The target was Stage VI sporulation protein F from Eubacteriales.

Target sequence: MNQKDFFSTPEFQKLHPVKKQIIQELVSNQETMSPETMLSKVMTINKELSKRNLNFSKEESSLLIQILKQSMSPSDQQKVDLLMGLFHR

Starting nanobody sequence: QVQLVESGGGLVQAGGSLTLSCVASGRTSNVNIMGWFRQAPGKEREFVAAILLFLGMTNYADSVKGRFTISRDDAKNTVYLQMNSLKPEETAVYYCAATSVDLSSSDLEPKDYWGQGTQVTVSS

Predicted complex (target, then binder):
């Protein structure tokens, strides 16, 4: 499933408008994005959303990770999978 | 190269509350996960709570859900554990833990770091 297919899902369409805009901007500004750069951008976005009481839920965070992984190389996807596995161990 | 220092432990009556703090120092830029474990006398160390720092996602042991809250202050490299409605069986040494992975490196071996622990005693 490519990134544009995610934007059509009911899960994406249910997001707060500010969250939708942020995810779309994050994806559309993607040239090749390293996991380090992605993590830094997500942390910055989460800080801004937290000031507005707009934190991503567990479900929303899972959707975000899935969307961002689609724009990564297979080896970079493995790095993200490693982190999620360590977190859920 | 990461040091973790816990604080906030102590004696509290059953039903009471405590907040634990863990300050991370050193090479914290690659720390991806921070959390809390505890070890009661004669028992194995058990998971309590964790936070995935870049997303703020949290995970809790079933025994503490609804009573404990893990949170962070990124500006201070500090993670907190708010413990409410404490039970005598939660008497233990509580350890801060961190996992780092350098995602810019070809070496993806995770490194785990542990604090010295802080004693929490819940009296009946």

All structures and effects on binding were computational judgments of a modelled interface, not measurements.

The first mutant carried Leu52Trp + Leu103Phe, and its predicted binding suffered badly. In the starting binder, Leu52 of the CDR2 loop lay against target Met84 and Phe87. Leu103 of CDR3 touched target Pro35, Leu39 and Lys79, with a backbone hydrogen bond to that lysine. The mutant could not be placed reliably on the target. Either ring might have crowded its site, but their effects could not be separated, and neither was kept.

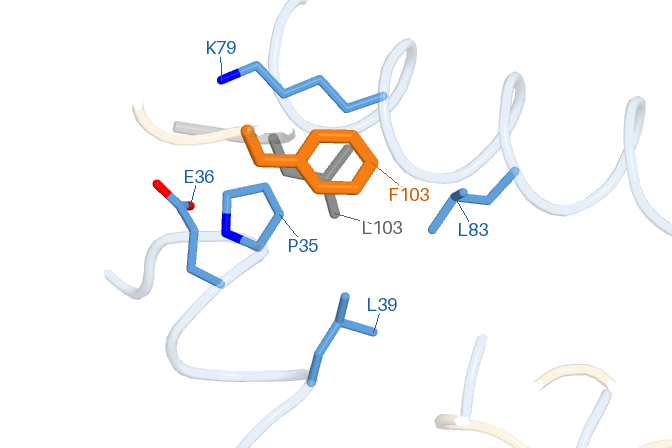
Binder Leu103Phe is overlaid on the parent pose, with the old side chain gray, the new one orange, and target Pro35, Leu39 and Lys79 blue. These views use one predicted model apiece and draw its polar contacts as dashes; the discussion ignores those that don't recur across predictions.

The modelled interaction of the Ser29Tyr + Leu108Pro mutant gained strength over the starting design, and this mutant became the parent sequence. Position 29, in CDR1, made no lasting contact with either side chain. In CDR3, Leu108 had touched target Lys79 and Leu82; proline kept only Lys79, while binder Pro110 picked up target Leu82. Proline restricts the backbone and may have steadied the loop, although this mutant did not isolate its effect.

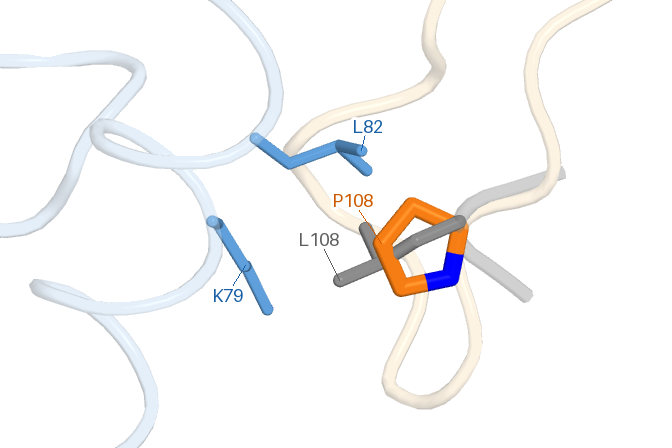
Binder Leu108Pro is shown beside target Lys79 and Leu82.

The model suggested that Leu103Tyr left affinity far lower than before. Leucine had fitted among target Pro35, Leu39 and Lys79, whereas tyrosine gave no dependable binding geometry. Its flat ring and polar hydroxyl perhaps matched this largely nonpolar patch poorly. The parent sequence stayed unchanged.

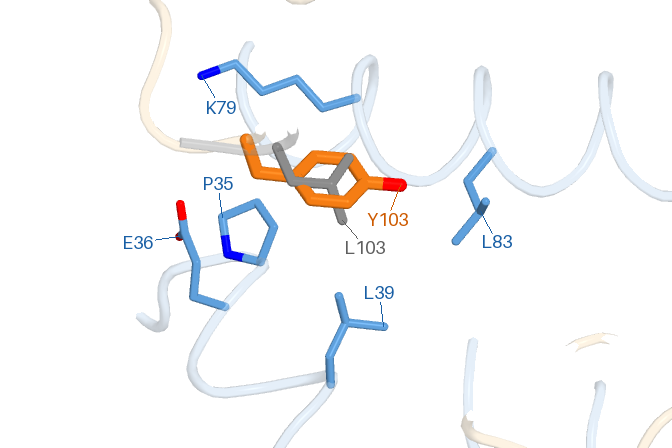
Binder Leu103Tyr is shown among target Pro35, Glu36, Leu39, Lys79 and Leu83.

Leu52Tyr + Leu103Lys + Ser104Trp, applied to the parent sequence, yielded a much looser predicted binder. Binder Leu52 had rested on target Leu83, Met84 and Phe87, and Ser104 in CDR3 had met target Glu36 through packing and a backbone hydrogen bond. No credible complex emerged for the mutant. Placing a positive charge at binder position 103, next to target Lys79, was one plausible liability, and the added bulk at the other two positions was another.

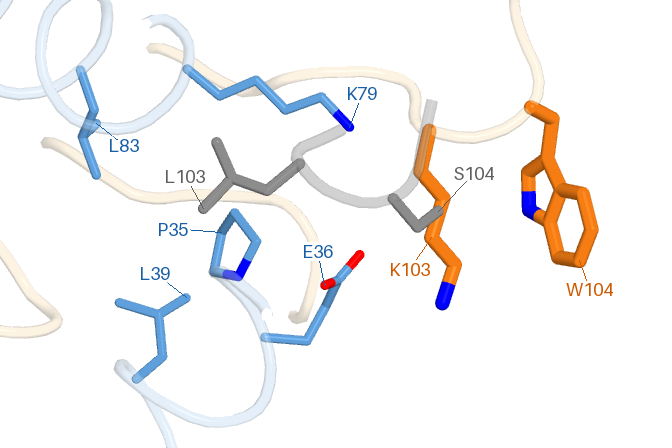
Binder Leu103Lys and Ser104Trp are overlaid on the parent pose near target Pro35, Glu36 and Lys79.

The computed grip of the Leu52Pro + Leu55Thr + Ser106Asn mutant loosened greatly, and its position on the target was uncertain. Leu55 in CDR2 had contacted target Val42, Ser61 and Ile65, while Ser106 in CDR3 had only grazed target Lys79. Losing two well-packed leucines probably mattered more than changing the peripheral serine, but the mutations were not tested apart.

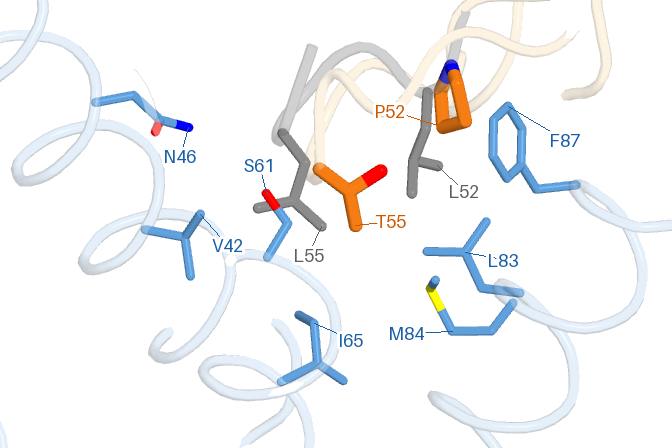
Binder Leu52Pro and Leu55Thr are overlaid on the parent pose near target Val42, Ile65, Met84 and Phe87.

The effect of Thr99Trp was strongly unfavorable for predicted binding. This CDR3 threonine had formed a hydrogen bond with target Arg89, and with tryptophan the model found no convincing arrangement. The mutation both removed a hydroxyl and introduced a large ring, so either the lost bond or crowding could have been responsible.

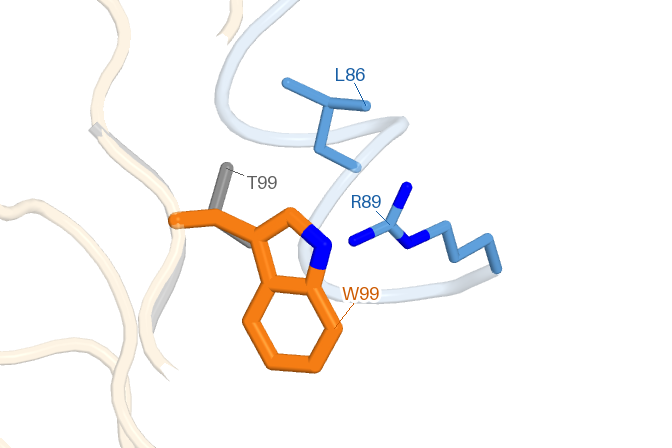
Binder Thr99Trp is overlaid on the parent pose beside target Leu86 and Arg89.

With Ile33Gly + Ser104Ala, modelled binding suffered severely. Ile33 in CDR1 had covered target Leu83, Leu86 and Phe87, and binder Ser104 had adjoined target Glu36. The mutant had no well-defined bound position. Alanine can still form backbone hydrogen bonds, whereas glycine removes a hydrophobic side chain and adds flexibility, which made Ile33Gly the likelier, though unproven, cause.

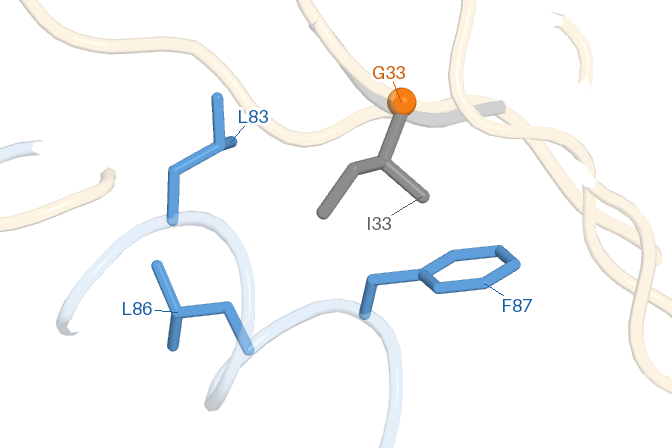
Binder Ile33Gly is overlaid on the parent pose against target Leu83, Leu86 and Phe87.

The predicted interaction of the Leu103Ser mutant lost much of its strength against the parent sequence. No trustworthy complex was obtained. A short, polar serine presumably could not fill the space that leucine had occupied between target Pro35, Leu39 and Lys79. Serine retains the atoms needed for a backbone hydrogen bond, so the side chain itself appeared to matter here.

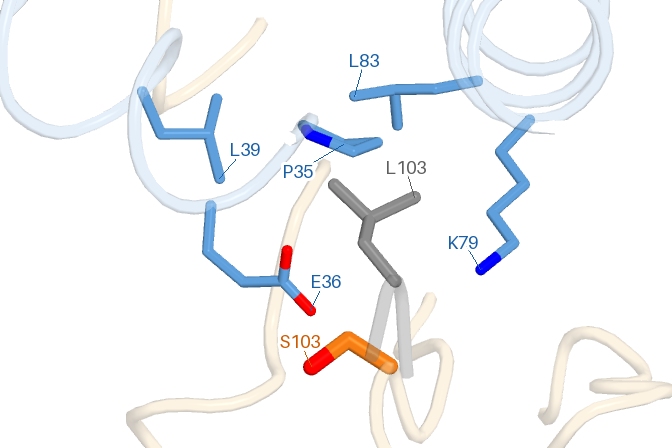
Binder Leu103Ser is overlaid on the parent pose among target Pro35, Leu39 and Lys79.

For Phe54Leu + Leu55Lys, the model suggested a far lower affinity. Phe54 in CDR2 had reached across target Met38, Leu39, Val42, Met43, Ile65 and Leu83, and had a backbone hydrogen bond to target Asn46. The mutant's placement was unresolved. Shrinking this ring and putting a charge where binder Leu55 had met target Val42 and Ile65 could each have undermined the hydrophobic packing.

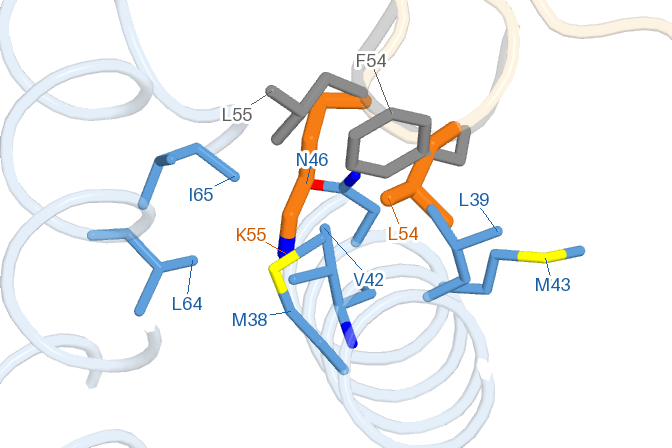
Binder Phe54Leu and Leu55Lys are overlaid on the parent pose near target Leu39, Val42, Met43 and Ile65.

Leu55Tyr yielded a looser predicted binder, though the loss was less severe than the preceding ones. Tyrosine kept the contacts with target Val42 and Ser61, exchanged Ile65 for Leu64, and made a backbone hydrogen bond to target Asn46. However, binder Phe54 lost target Val42, and binder Leu103 stopped packing against target Lys79. The site seemed to admit the ring at the expense of packing elsewhere, and leucine was retained.

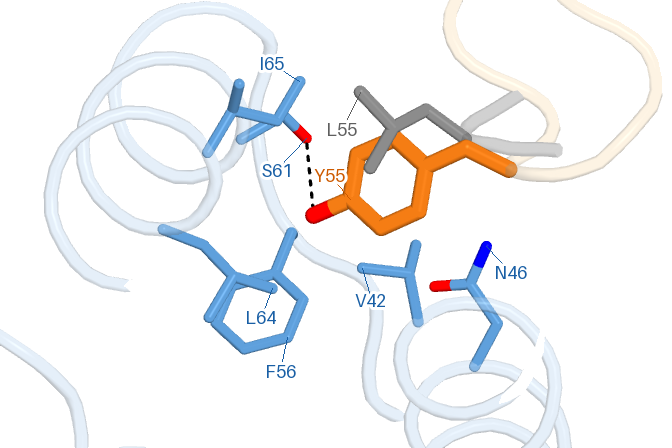
Binder Leu55Tyr is shown with target Val42, Asn46, Ser61, Leu64 and Ile65.

The computed grip of the Met57Ile mutant tightened, and it became the parent sequence. In CDR2, methionine had touched target Lys58, Ser61 and Phe87; isoleucine kept Lys58 and Phe87. Nearby, binder Thr58 gained a backbone hydrogen bond to target Lys58, and binder Asn59 bonded to the backbone of target Phe87. The shorter, branched side chain may have let its neighbors settle more favorably.

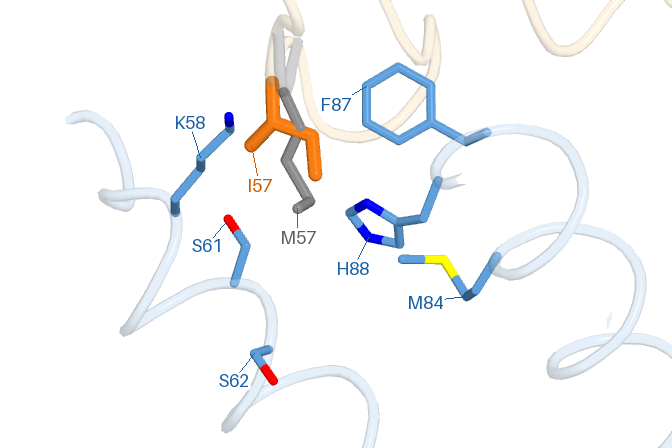
Binder Met57Ile is shown with target Lys58, Ser61, Met84 and Phe87.

Leu103Trp + Pro108Leu + Asp112Tyr was strongly unfavorable for predicted binding. Tryptophan kept leucine's packing partners and added target Glu36, Asp76, Val80 and Leu83, while the backbone hydrogen bond to target Lys79 was lost at binder position 103 and gained at Asp102. Leu108 met target Gln78 and Lys79, and Tyr112 in CDR3 reached target Leu86, where aspartate had made no steady contact. Meanwhile, binder Leu52 and Phe54 both lost target Leu83, and Phe54 also lost Met38. The wider CDR3 footprint may have come at a cost to CDR2.

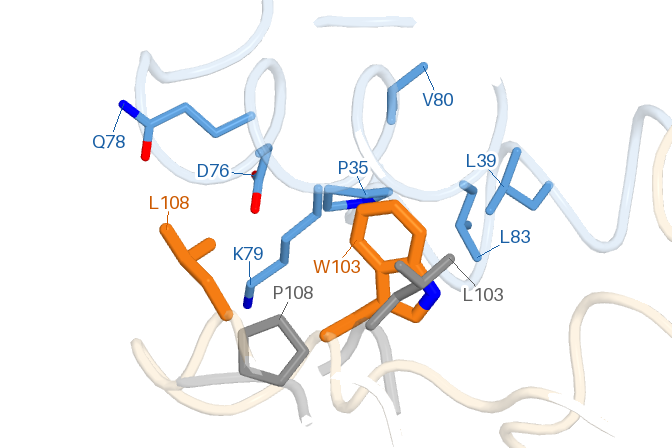
Binder Leu103Trp and Pro108Leu are shown with target Pro35, Leu39, Asp76, Gln78 and Lys79.

In the case of Leu52Val + Ser105Asn, modelled binding suffered greatly. Position 105 in CDR3 preserved its backbone hydrogen bond to target Lys79, but valine reached only target Phe87, giving up Leu83 and Met84. Binder Phe54 and Leu55 gained contact with target Phe87 as binder Ile57 lost it, and binder Ile33 lost target Leu83. Valine was probably too short to support this cluster, although a cost from the asparagine was not excluded.

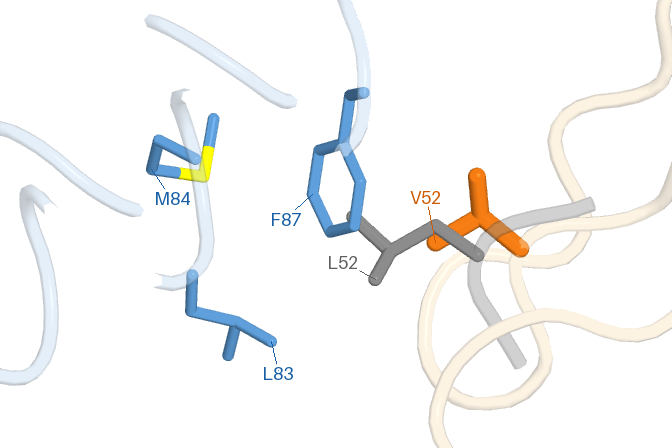
Binder Leu52Val is shown against target Leu83, Met84 and Phe87.

The predicted interaction of the Phe54Ile + Leu103Ile + Pro110Val mutant was far weaker than that of the parent sequence. Of phenylalanine's broad set of target partners, Ile54 kept only Leu39, and the hydrogen bond to target Asn46 disappeared. Ile103 lost target Leu39 and the hydrogen bond to Lys79, whereas Val110 in CDR3 preserved proline's contacts with target Leu82 and Leu86. All three replacements were hydrophobic, which implied that shape mattered as well.

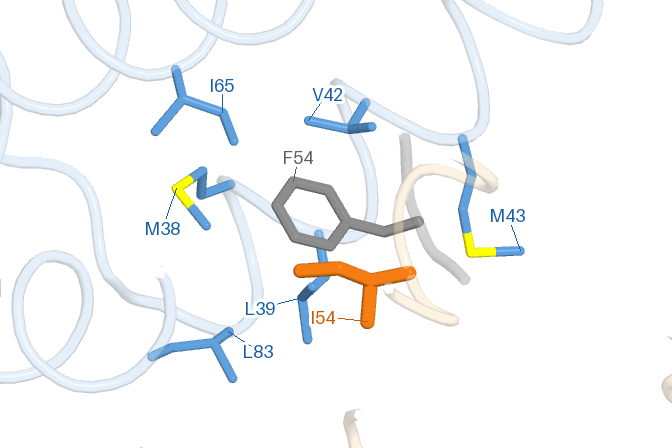
Binder Phe54Ile is shown among target Met38, Leu39, Val42, Met43, Ile65 and Leu83.

The model suggested that Pro108Leu alone left affinity much lower than before. Restoring leucine kept the contact with target Lys79 and added Leu82, so the contacts did not explain the loss. The result was consistent with proline supporting the CDR3 conformation in this parent sequence.

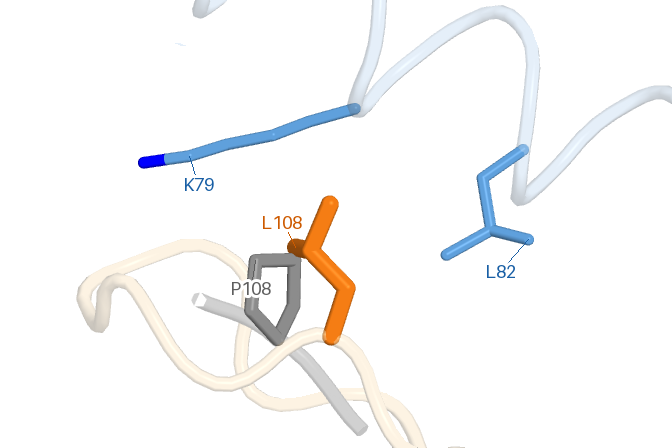
Binder Pro108Leu is shown beside target Lys79 and Leu82.

Ile33Phe + Leu55Gly yielded a far looser predicted binder, for which no reliable orientation was found. Glycine removed the side chain that had met target Val42, Ser61 and Ile65, and phenylalanine may have overfilled isoleucine's place against target Leu83, Leu86 and Phe87. Either change could have accounted for the loss.

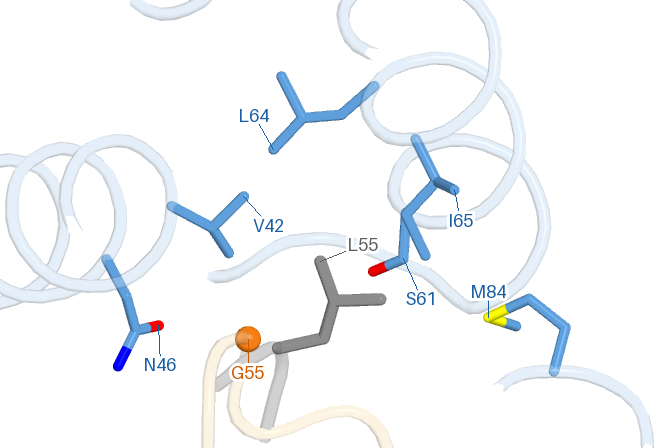
Binder Leu55Gly is shown with target Val42, Asn46, Ser61 and Ile65.

The computed grip of the Asn32Tyr + Leu103Trp + Pro108Leu mutant tightened, and all three mutations were kept. In CDR1, Tyr32 retained asparagine's contact with target Leu83 and added Leu39. Trp103 preserved leucine's contacts, including the backbone hydrogen bond to target Lys79, and extended to Glu36, Asp76 and Val80. Leu108 touched target Ser75, Gln78 and Lys79. Binder Asn30 gained a hydrogen bond to target Glu36 and framework Phe37 met target Arg89, although binder Leu52 and Phe54 lost some packing. The same two CDR3 mutations had fared poorly alongside Asp112Tyr, so Tyr32 may have helped them fit, Tyr112 may have been harmful, or both.

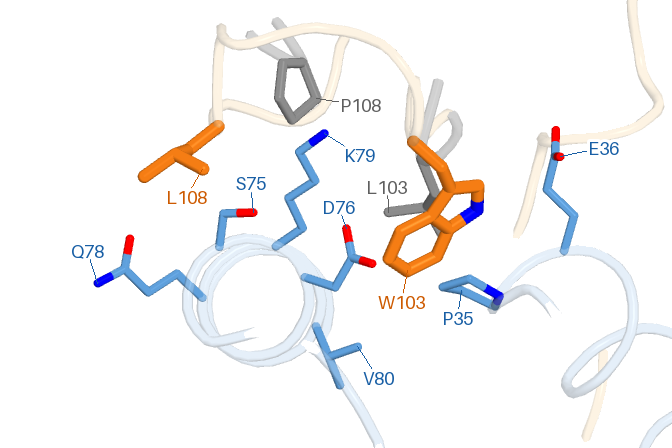
Binder Leu103Trp and Pro108Leu are shown with target Pro35, Glu36, Ser75, Asp76, Gln78, Lys79 and Val80.

This mutant was the best design overall, with a confidently modelled interface and far better predicted binding than the start. Its net mutations were Ser29Tyr + Asn32Tyr + Met57Ile + Leu103Trp, since position 108 had returned to leucine.

Final sequence: QVQLVESGGGLVQAGGSLTLSCVASGRTYNVYIMGWFRQAPGKEREFVAAILLFLGITNYADSVKGRFTISRDDAKNTVYLQMNSLKPEETAVYYCAATSVDWSSSDLEPKDYWGQGTQVTVSS

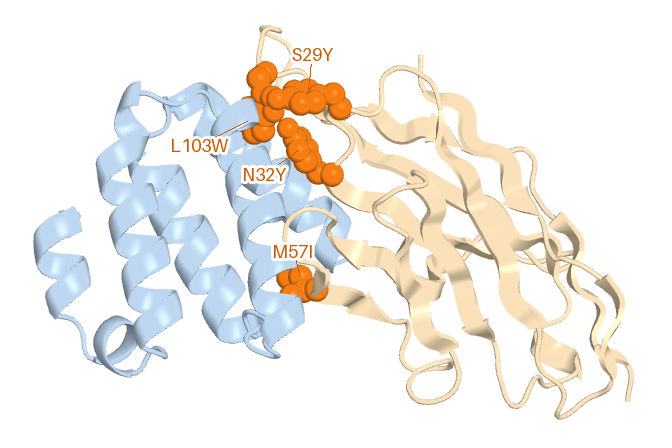
The final complex is shown with the target pale blue, the binder pale orange, and side chains that differ from the start as orange spheres.

The predictions favored a binder with closely fitted hydrophobic side chains against the target's helices. Binder Ile33, Leu52 and Ile57 surrounded target Phe87, binder Phe54 lay on target Leu39 and Met43, and binder Leu55 covered target Val42 and Ile65. Hydrogen bonds to target Glu36, Asn46, Lys58, Lys79 and the Phe87 backbone accompanied this packing. Binder position 103 called for a substantial hydrophobic side chain, either leucine or, in company with Tyr32 and Leu108, tryptophan. With Leu103 present, proline was preferred at 108.

The predictions disfavored serine or tyrosine at binder position 103, tyrosine at 55 and tryptophan at 99. Every combination that altered binder Ile33, Leu52, Phe54 or Leu55 also fared poorly. The favored course was to preserve that core and to judge mutations around it in combination, because additional contacts alone did not ensure tighter predicted binding.